The binder covers a largely helical surface of a RiboL-PSP-HEPN domain-containing protein from Lewinella sp. W8, where aliphatic and aromatic side chains form a hydrophobic patch bordered by charged residues.

Target sequence: MPNTRISGNYSRKEQDMIRSYVLLVHAEIESFFEERAKSKVESEFIKWKNKRKRSNTLLNLVAFLGAEIDWSKKKRTDKDQIQFRLNVLVTHFQNGVVQKNNGIKPDNLFKLLLPTGLEVADFDPTWLIEMENFGKDRGTIAHQPLSVQNTIDKVTEVDRIKNRILPEIAILDRLLSNK

Starting design, a 66-residue minibinder: MAKEFFEEFEKLDVKEYKKVYIKYLEYMRRNGFLKSDDEYERLLRAIDKNIEDLAEFLKEFLKDPK

A model of the two together, with the target as the first chain:
Amino acid sequence: MPNTRISGNYSRKEQDMIRSYVLLVHAEIESFFEERAKSKVESEFIKWKNKRKRSNTLLNLVAFLGAEIDWSKKKRTDKDQIQFRLNVLVTHFQNGVVQKNNGIKPDNLFKLLLPTGLEVADFDPTWLIEMENFGKDRGTIAHQPLSVQNTIDKVTEVDRIKNRILPEIAILDRLLSNK
Amino acid sequence: MAKEFFEEFEKLDVKEYKKVYIKYLEYMRRNGFLKSDDEYERLLRAIDKNIEDLAEFLKEFLKDPK
């Protein structure tokens, strides 16, 4: 197969590869935050079941989600009503928050991560602006006609992801481990 | 914020829990976490409906383990 490049075809092929890269990075980051939030809540609930440890994560679940569940239902055969209620909260978080999440803009991240124990102050404000813009760029790539899309510079995008997006994710992951 | 919210709960009796939740809800509205007046009213009604059961849960959940 000839590797001869026509300037317009080469530029369009490179743009398609860069666009695919951005979409994949976005999906990987979204999957990471969704799984991280889910696993944090699961692991802290397991600690309650095994050791009756009242962790900060469980306290935040009650604070953020407690008004939203129906507390009037009681399970007559359940000997541990606290554990039953915590399970309702954990299930609501997993099915009503994590599973329904779509995106990684700041409002998505707050809904996923504040109930698990992170606070607004734990997020770098410059990084939040970057995540808002990254989410908008992904939306344009995924849903807009090519005629309205800006050209993507590969070097700039790789630098944004590697040096401005990913490092703060690692910081948040470490912070969440300490919650 | 969530730590401050819980510290108020630990200090209050059941009749005061609703006031704390309403303060929290107003904080959320001021900071744009609630998108509509309909959502705010729904949460107010949910608090009214659930506050006694929630307070009963919190009394037991916040006790120190023996």
């Amino acid at each position: 197969m000839p590797n001869t490049r026509i300037s317009g075809n080469y530029s369009r092929k490179e743009q398609d590869m860069i666009r695919s890269y951005v979409l994949l990075v976005h999906a990987e980051i979204e999957s990471f935050f969704e799984e991280r939030a889910k696993s944090k809540v699961e692991s802290e609930f397991i600690k309650w079941k095994n050791k009756r440890k009242r962790s900060n994560t469980l306290l935040n679940l009650v604070a953020f989600l407690g008004a939203e569940i129906d507390w009037s239902k009681k399970k007559r055969t359940d000997k541990d009503q606290i554990q039953f209620r915590l399970n309702v909260l954990v299930t609501h978080f997993q099915n009503g928050v994590v599973q329904k999440n779509n995106g990684i803009k700041p409002d998505n991240l707050f809904k996923l991560l504040l109930p698990t124990g992170l606070e607004v102050a734990d997020f770098d404000p410059t990084w939040l602006i970057e995540m808002e813009n990254f989410g908008k760029d992904r939306g344009t790539i995924a849903h807009q006609p090519l005629s309205v899309q800006n050209t993507i510079d590969k070097v700039t995008e790789v630098d944004r992801i590697k040096n401005r997006i990913l490092p703060e994710i690692a910081i948040l992951d470490r912070l969440l481990s300490n919650k | 914020m969530a730590k401050e919210f819980f510290e108020e709960f630990e200090k209050l009796d059941v009749k005061e829990y609703k006031k704390v939740y309403i303060k929290y809800l107003e904080y959320m509205r001021r900071n744009g976490f609630l998108k509509s007046d309909d959502e705010y009213e729904r949460l107010l009604r949910a608090i009214d409906k659930n506050i006694e059961d929630l307070a009963e849960f919190l009394k037991e959940f916040l006790k120190d383990p023996k």

All structures here are predicted, and every outcome is computed from them rather than measured. At the start, the binder's third helix lays Phe57 and Phe61 against target residues that include Val62, Ile82 and Leu86, while its first and second helices cover the target's Leu59, Ala63 and Phe64. Each variant is made from, and compared with, the best design so far, called the template.

## Variant 1: F5I/L62D

With F5I/L62D, predicted affinity is far lower. In the template, binder Phe5 rests on target Ala63, and the backbone of binder Leu62 hydrogen-bonds to target Arg54. The variant cannot be placed reliably, so its contacts are unknown. Either the lost ring or the new charge could be responsible, and neither swap is kept.

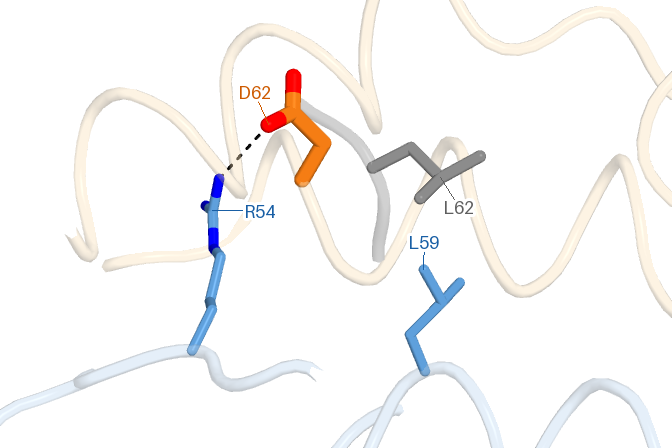
L62D beside target Arg54 and Leu59, with the old side chain gray, the new one orange and target residues blue. Throughout, dashed lines are the polar contacts of just the one model drawn; some don't hold up in repeat predictions, and the text doesn't count them.

## Variant 2: F61D/K63E

F61D/K63E is predicted to be strongly deleterious and is dropped. Binder Phe61 sits among the target's Trp48, Leu58, Leu59, Val62, Ile82 and Leu86, whereas Lys63 offers a backbone hydrogen bond to target Arg54. No dependable binding mode emerges. Burying a carboxylate in that nonpolar pocket is the likeliest cost, although the swaps are not separated.

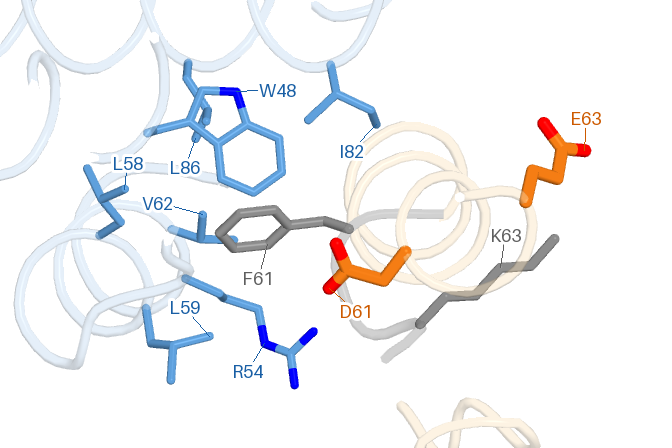
F61D/K63E laid onto the earlier design's pose, near target Trp48, Arg54, Leu59 and Leu86.

## Variant 3: F57L/L62W

F57L/L62W lowers predicted affinity. Binder Phe57 spans target Val62, Trp71, Ile82, Arg85 and Leu86, a space that leucine may fill less well, and tryptophan may be too bulky at binder position 62. Both explanations are tentative because the variant's placement is uncertain. The starting design remains the template.

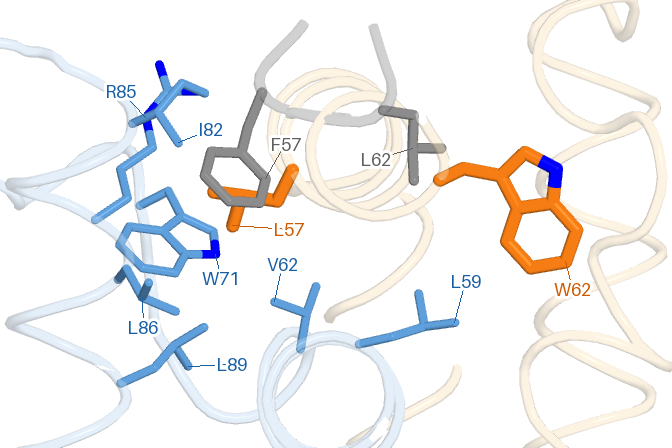
F57L/L62W with target residues including Leu59, Val62, Trp71 and Leu86.

## Variant 4: Y24F

Predicted affinity is higher with Y24F. In the binder's second helix, Tyr24 lies against target Phe64, and Phe24 reaches Ala63 as well. Removing the hydroxyl probably lets the ring settle on this nonpolar surface without taking a polar group out of water. The swap is carried forward.

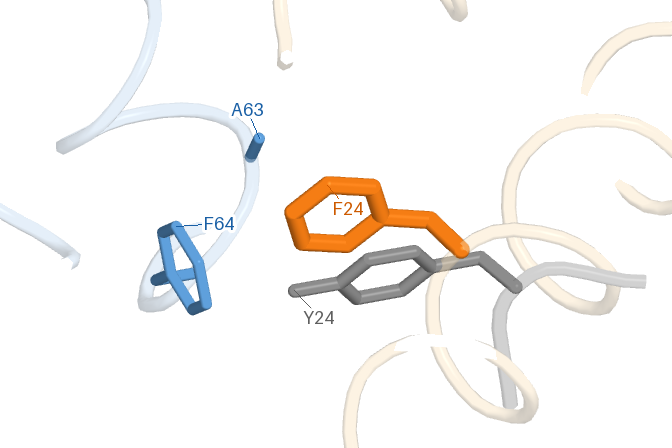
Y24F beside target Ala63 and Phe64.

## Variant 5: L62Y

L62Y is predicted to be deleterious. Near the end of the third helix, Tyr62 keeps the backbone hydrogen bond to target Arg54 and adds packing against target Leu59, but neighbouring binder Phe61 loses its own bond to Arg54. Accommodating the ring may shift the helix end. Leucine stays.

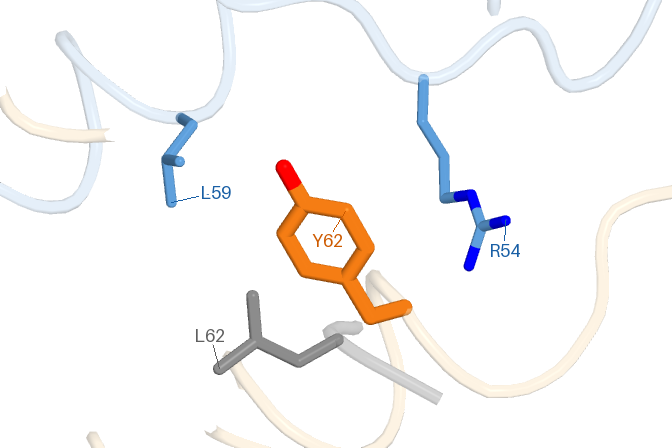
L62Y near target Arg54 and Leu59.

## Variant 6: Y27F/L43E

Y27F/L43E leaves predicted affinity about the same and is not adopted. Either ring at binder position 27 only grazes the target. Binder Glu43 lies against target Glu68 as leucine did, now bringing like charges together. The pair of swaps is tolerated, perhaps because water screens those charges.

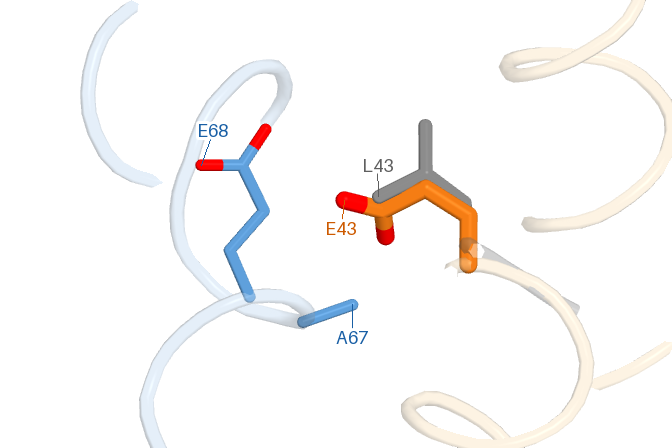
L43E next to target Ala67 and Glu68.

## Variant 7: K35R/E60D

The prediction for K35R/E60D is neutral. In a binder loop, Lys35 scarcely reaches target Lys111, while Arg35 leans on it and forms a salt bridge with target Asp107. Binder Asp60 preserves the contact with target Ile82. An exposed salt bridge may gain little over the hydration it replaces. The template is unchanged.

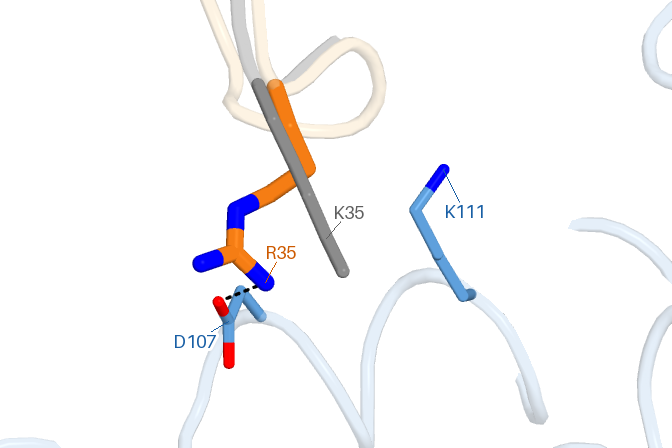
K35R with target Asp107 and Lys111.

## Variant 8: L54M

L54M makes no appreciable difference to predicted affinity. Binder Met54 retains leucine's packing against target Trp71 and also meets Gly66, while contacts elsewhere are both gained and lost. Either nonpolar side chain seems adequate here, and the template keeps leucine.

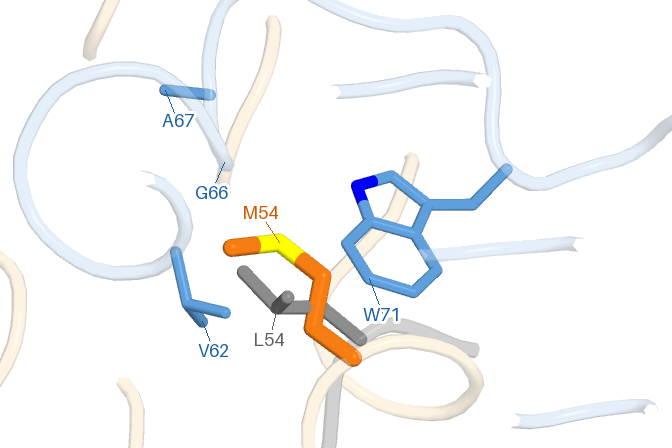
L54M among target Val62, Gly66, Ala67 and Trp71.

## Variant 9: I47V/F61L

I47V/F61L is predicted to be beneficial. Binder Val47 draws back from target Ala67, and Leu61 still occupies the pocket of target Trp48, Leu58, Leu59, Val62 and Leu86, though without the ring's reach to Ile82. Binder Lys49 gains a salt bridge with target Asp70, and binder Asp53 meets target Arg85. Smaller side chains may let the third helix seat better, but neither swap can be credited alone. Both enter the template.

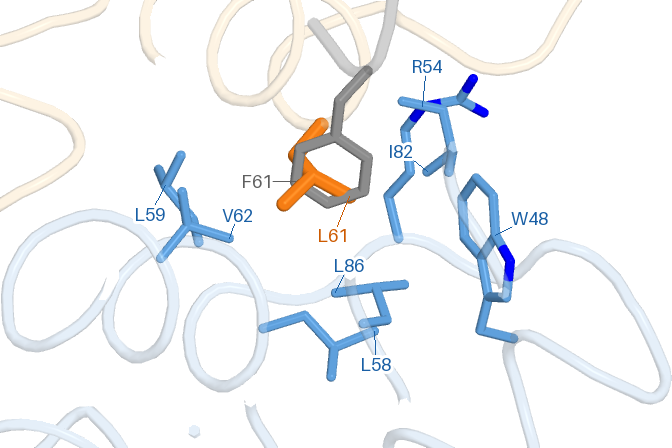
F61L surrounded by target residues including Trp48, Leu58, Leu59, Val62 and Leu86.

## Variant 10: N50Y/D64Q

N50Y/D64Q raises predicted affinity. Binder Asn50 hydrogen-bonds to the backbone of target Ile69 and Trp71; Tyr50 instead bonds to Asp70 and lies against Asp70 and Trp71. Binder Asp64 has no stable contact in this template, whereas Gln64 rests on target Trp48, Arg54 and Ile82. Broader packing at either site could explain the gain, and both swaps are kept.

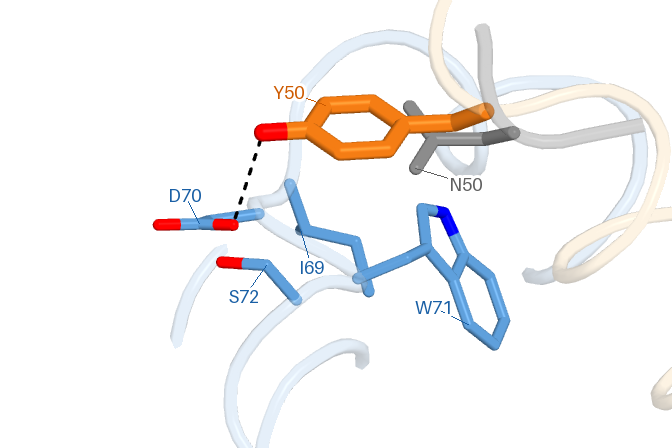
N50Y beside target Ile69, Asp70, Trp71 and Ser72.

## Variant 11: Q64M

Predicted affinity falls sharply with Q64M. Binder Met64 still touches target Trp48 and Ile82 but leaves Arg54, which also loses its hydrogen bond with the backbone of binder Leu61. A polar amide plausibly suits this arginine-bordered edge better than a thioether does. Contacts gained elsewhere do not compensate, and glutamine stays.

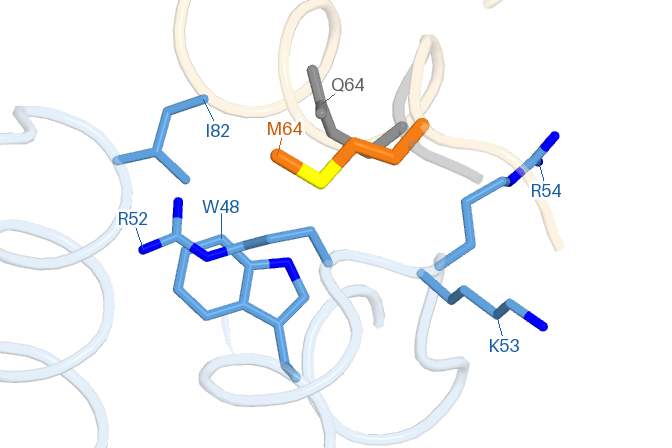
Q64M with target Trp48, Arg52, Lys53, Arg54 and Ile82.

## Variant 12: Y21A

The swap Y21A gives lower predicted affinity. From the second helix, binder Tyr21 covers target Ala63 and hydrogen-bonds to its backbone. Alanine is too short to do either, which probably accounts for the decline, although distant backbone bonds to target Arg54 also disappear. Tyrosine is retained.

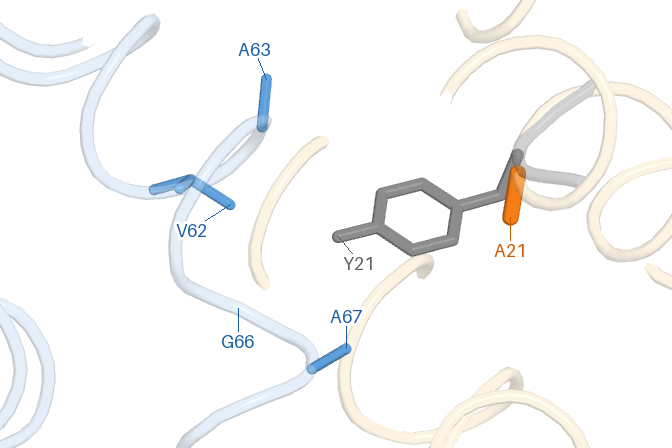
Y21A facing target Val62, Ala63, Gly66 and Ala67.

## Variant 13: K66E

K66E, at the binder's C-terminus, is predicted to be deleterious and is discarded. Lys66 only brushes target Lys53, Arg54 and Asn56, while Glu66 forms a salt bridge with Arg54. Binder Phe6 loses touch with target Asn60, but the contacts do not clearly explain the result.

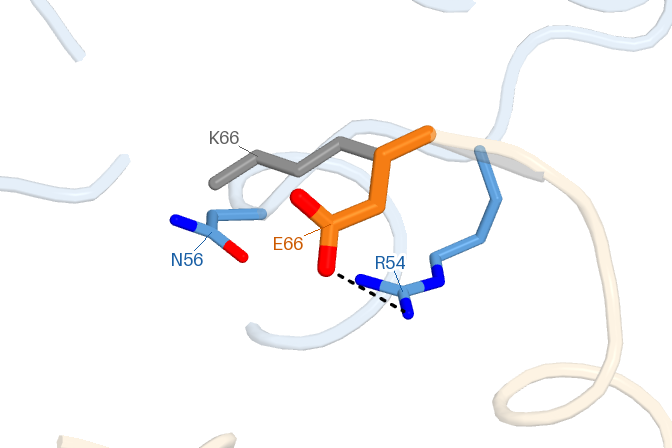
K66E near target Arg54 and Asn56.

## Variant 14: Y27E

With Y27E, predicted affinity is higher. In this template binder Tyr27 rests on target Phe64, whereas Glu27 makes no lasting contact. Elsewhere, binder Ala2 now meets Phe64, binder Lys35 meets target Asp107, and binder Glu39 pairs with target Lys111. The benefit appears indirect, perhaps because removing the ring lets other parts of the binder approach. This variant becomes the template.

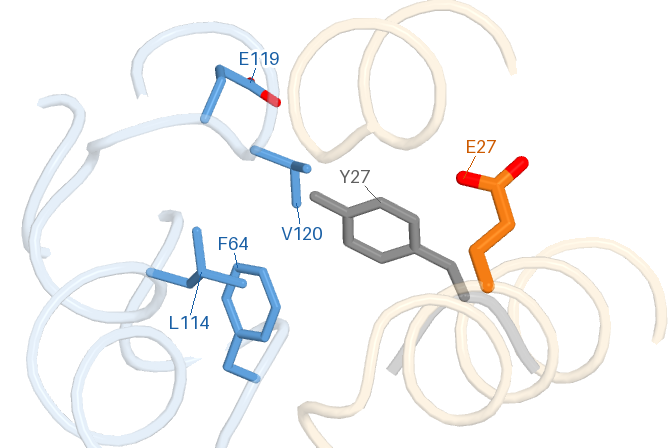
Y27E with target Phe64, Leu114, Glu119 and Val120.

## Variant 15: A2L/Y50D

A2L/Y50D greatly lowers predicted affinity. Binder Leu2 stays on target Phe64, but the binder's N-terminal backbone loses its hydrogen bonds to target Glu119. Binder Asp50 gives up tyrosine's packing and hydrogen bond and sets a negative charge beside target Asp70. Either disruption could outweigh the new salt bridges from binder Asp53, and neither swap is kept.

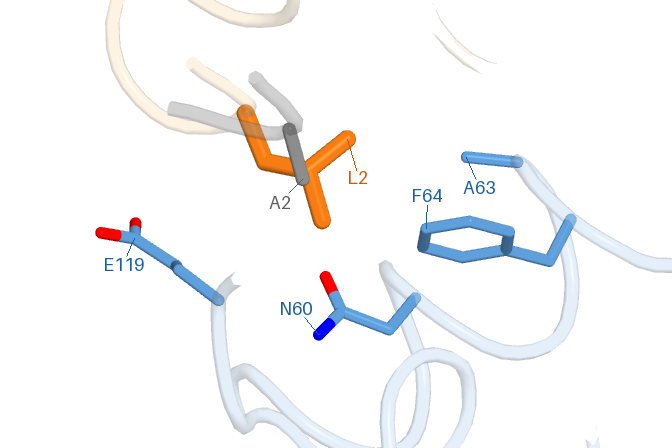
A2L beside target Asn60, Ala63, Phe64 and Glu119.

## Variant 16: K35Y

K35Y is predicted to be neutral. Binder Tyr35 exchanges lysine's contact with target Asp107 for a hydrogen bond to Glu68, and binder Glu39 loses both its salt bridge with target Lys111 and its unfavorable closeness to Glu68. These changes seem to cancel, and the template stands.

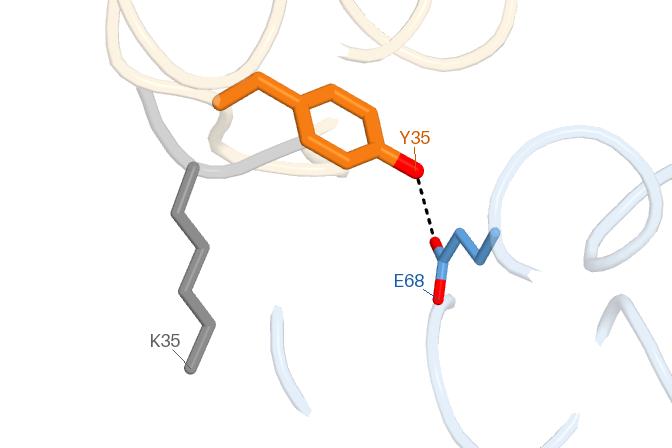
K35Y near target Glu68, with the old binder laid onto the new pose.

## Variant 17: M1R/F24V

Predicted affinity is much lower for M1R/F24V. Binder Met1 lies on target Phe64 and makes a backbone hydrogen bond to Glu119, while Arg1 holds neither contact. Binder Val24 reaches target Ala63 but no longer Phe64. Both swaps thus withdraw packing from the same ring, a likely cause of the loss, and both are dropped.

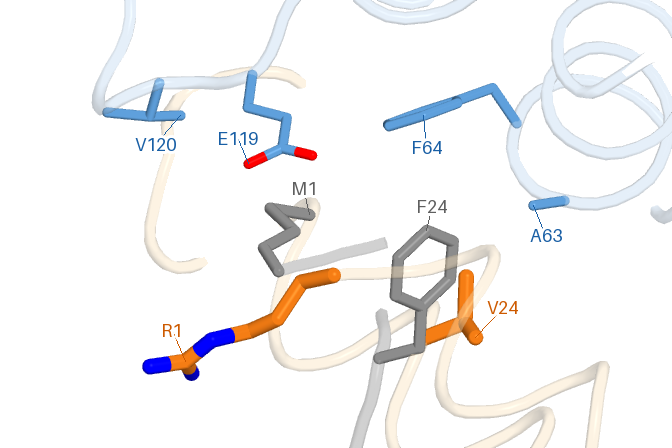
M1R/F24V with target Ala63, Phe64, Glu119 and Val120.

## Variant 18: F24M

F24M is predicted to be strongly deleterious and is not kept. Binder Met24 touches target Ala63 but misses Phe64, and binder Ala2 and Lys3 lose their backbone bonds to target Glu119. This single swap suggests that hydrophobicity alone is insufficient: a flat ring against Phe64 may also help position the binder's N-terminus.

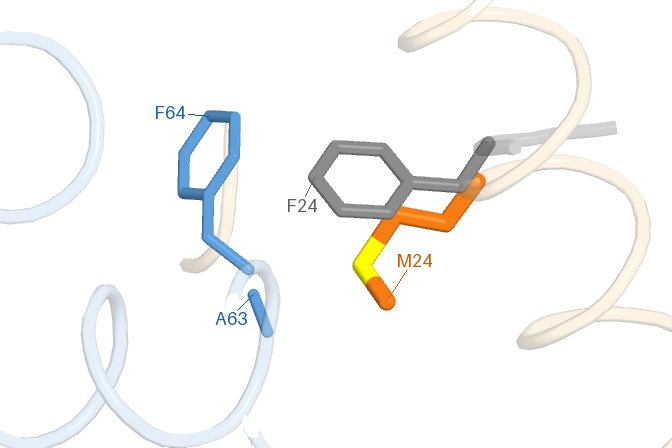
F24M beside target Ala63 and Phe64.

## The final design and the target's preferences

The best design is variant 14, which carries Y24F/Y27E/I47V/N50Y/F61L/D64Q. Its predicted affinity is far higher than the starting design's, and its interface is modelled with confidence.

Final sequence: MAKEFFEEFEKLDVKEYKKVYIKFLEEMRRNGFLKSDDEYERLLRAVDKYIEDLAEFLKELLKQPK

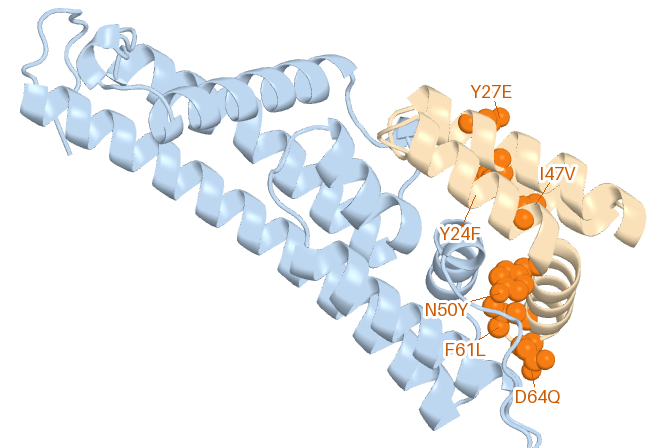
The whole final complex, with the target pale blue, the binder pale orange and side chains that differ from the start as orange spheres.

The predictions favor a third helix with a nonpolar face: binder Phe57 against target Val62, Trp71 and Ile82, Leu61 against target Leu59 and Leu86, and leucine or methionine at position 54. Flanking this core, they favor side chains that are polar yet pack well, with binder Tyr50 at target Asp70 and Trp71, and binder Gln64 at target Trp48 and Arg54. The evidence for positions 50, 57 and 61 comes only from paired swaps.

Around target Ala63 and Phe64, the favored binder residues are phenylalanine at 24, tyrosine at 21 and glutamate rather than a ring at 27, with Met1 and Ala2 lying close enough for their backbone to reach target Glu119.

The predictions argue against acidic residues at binder positions 50 and 61, nonaromatic replacements at 24, truncation at 21, large aromatics at 62 and methionine at 64. Added salt bridges at the rim, as from positions 35 and 66, bring no predicted gain in these variants.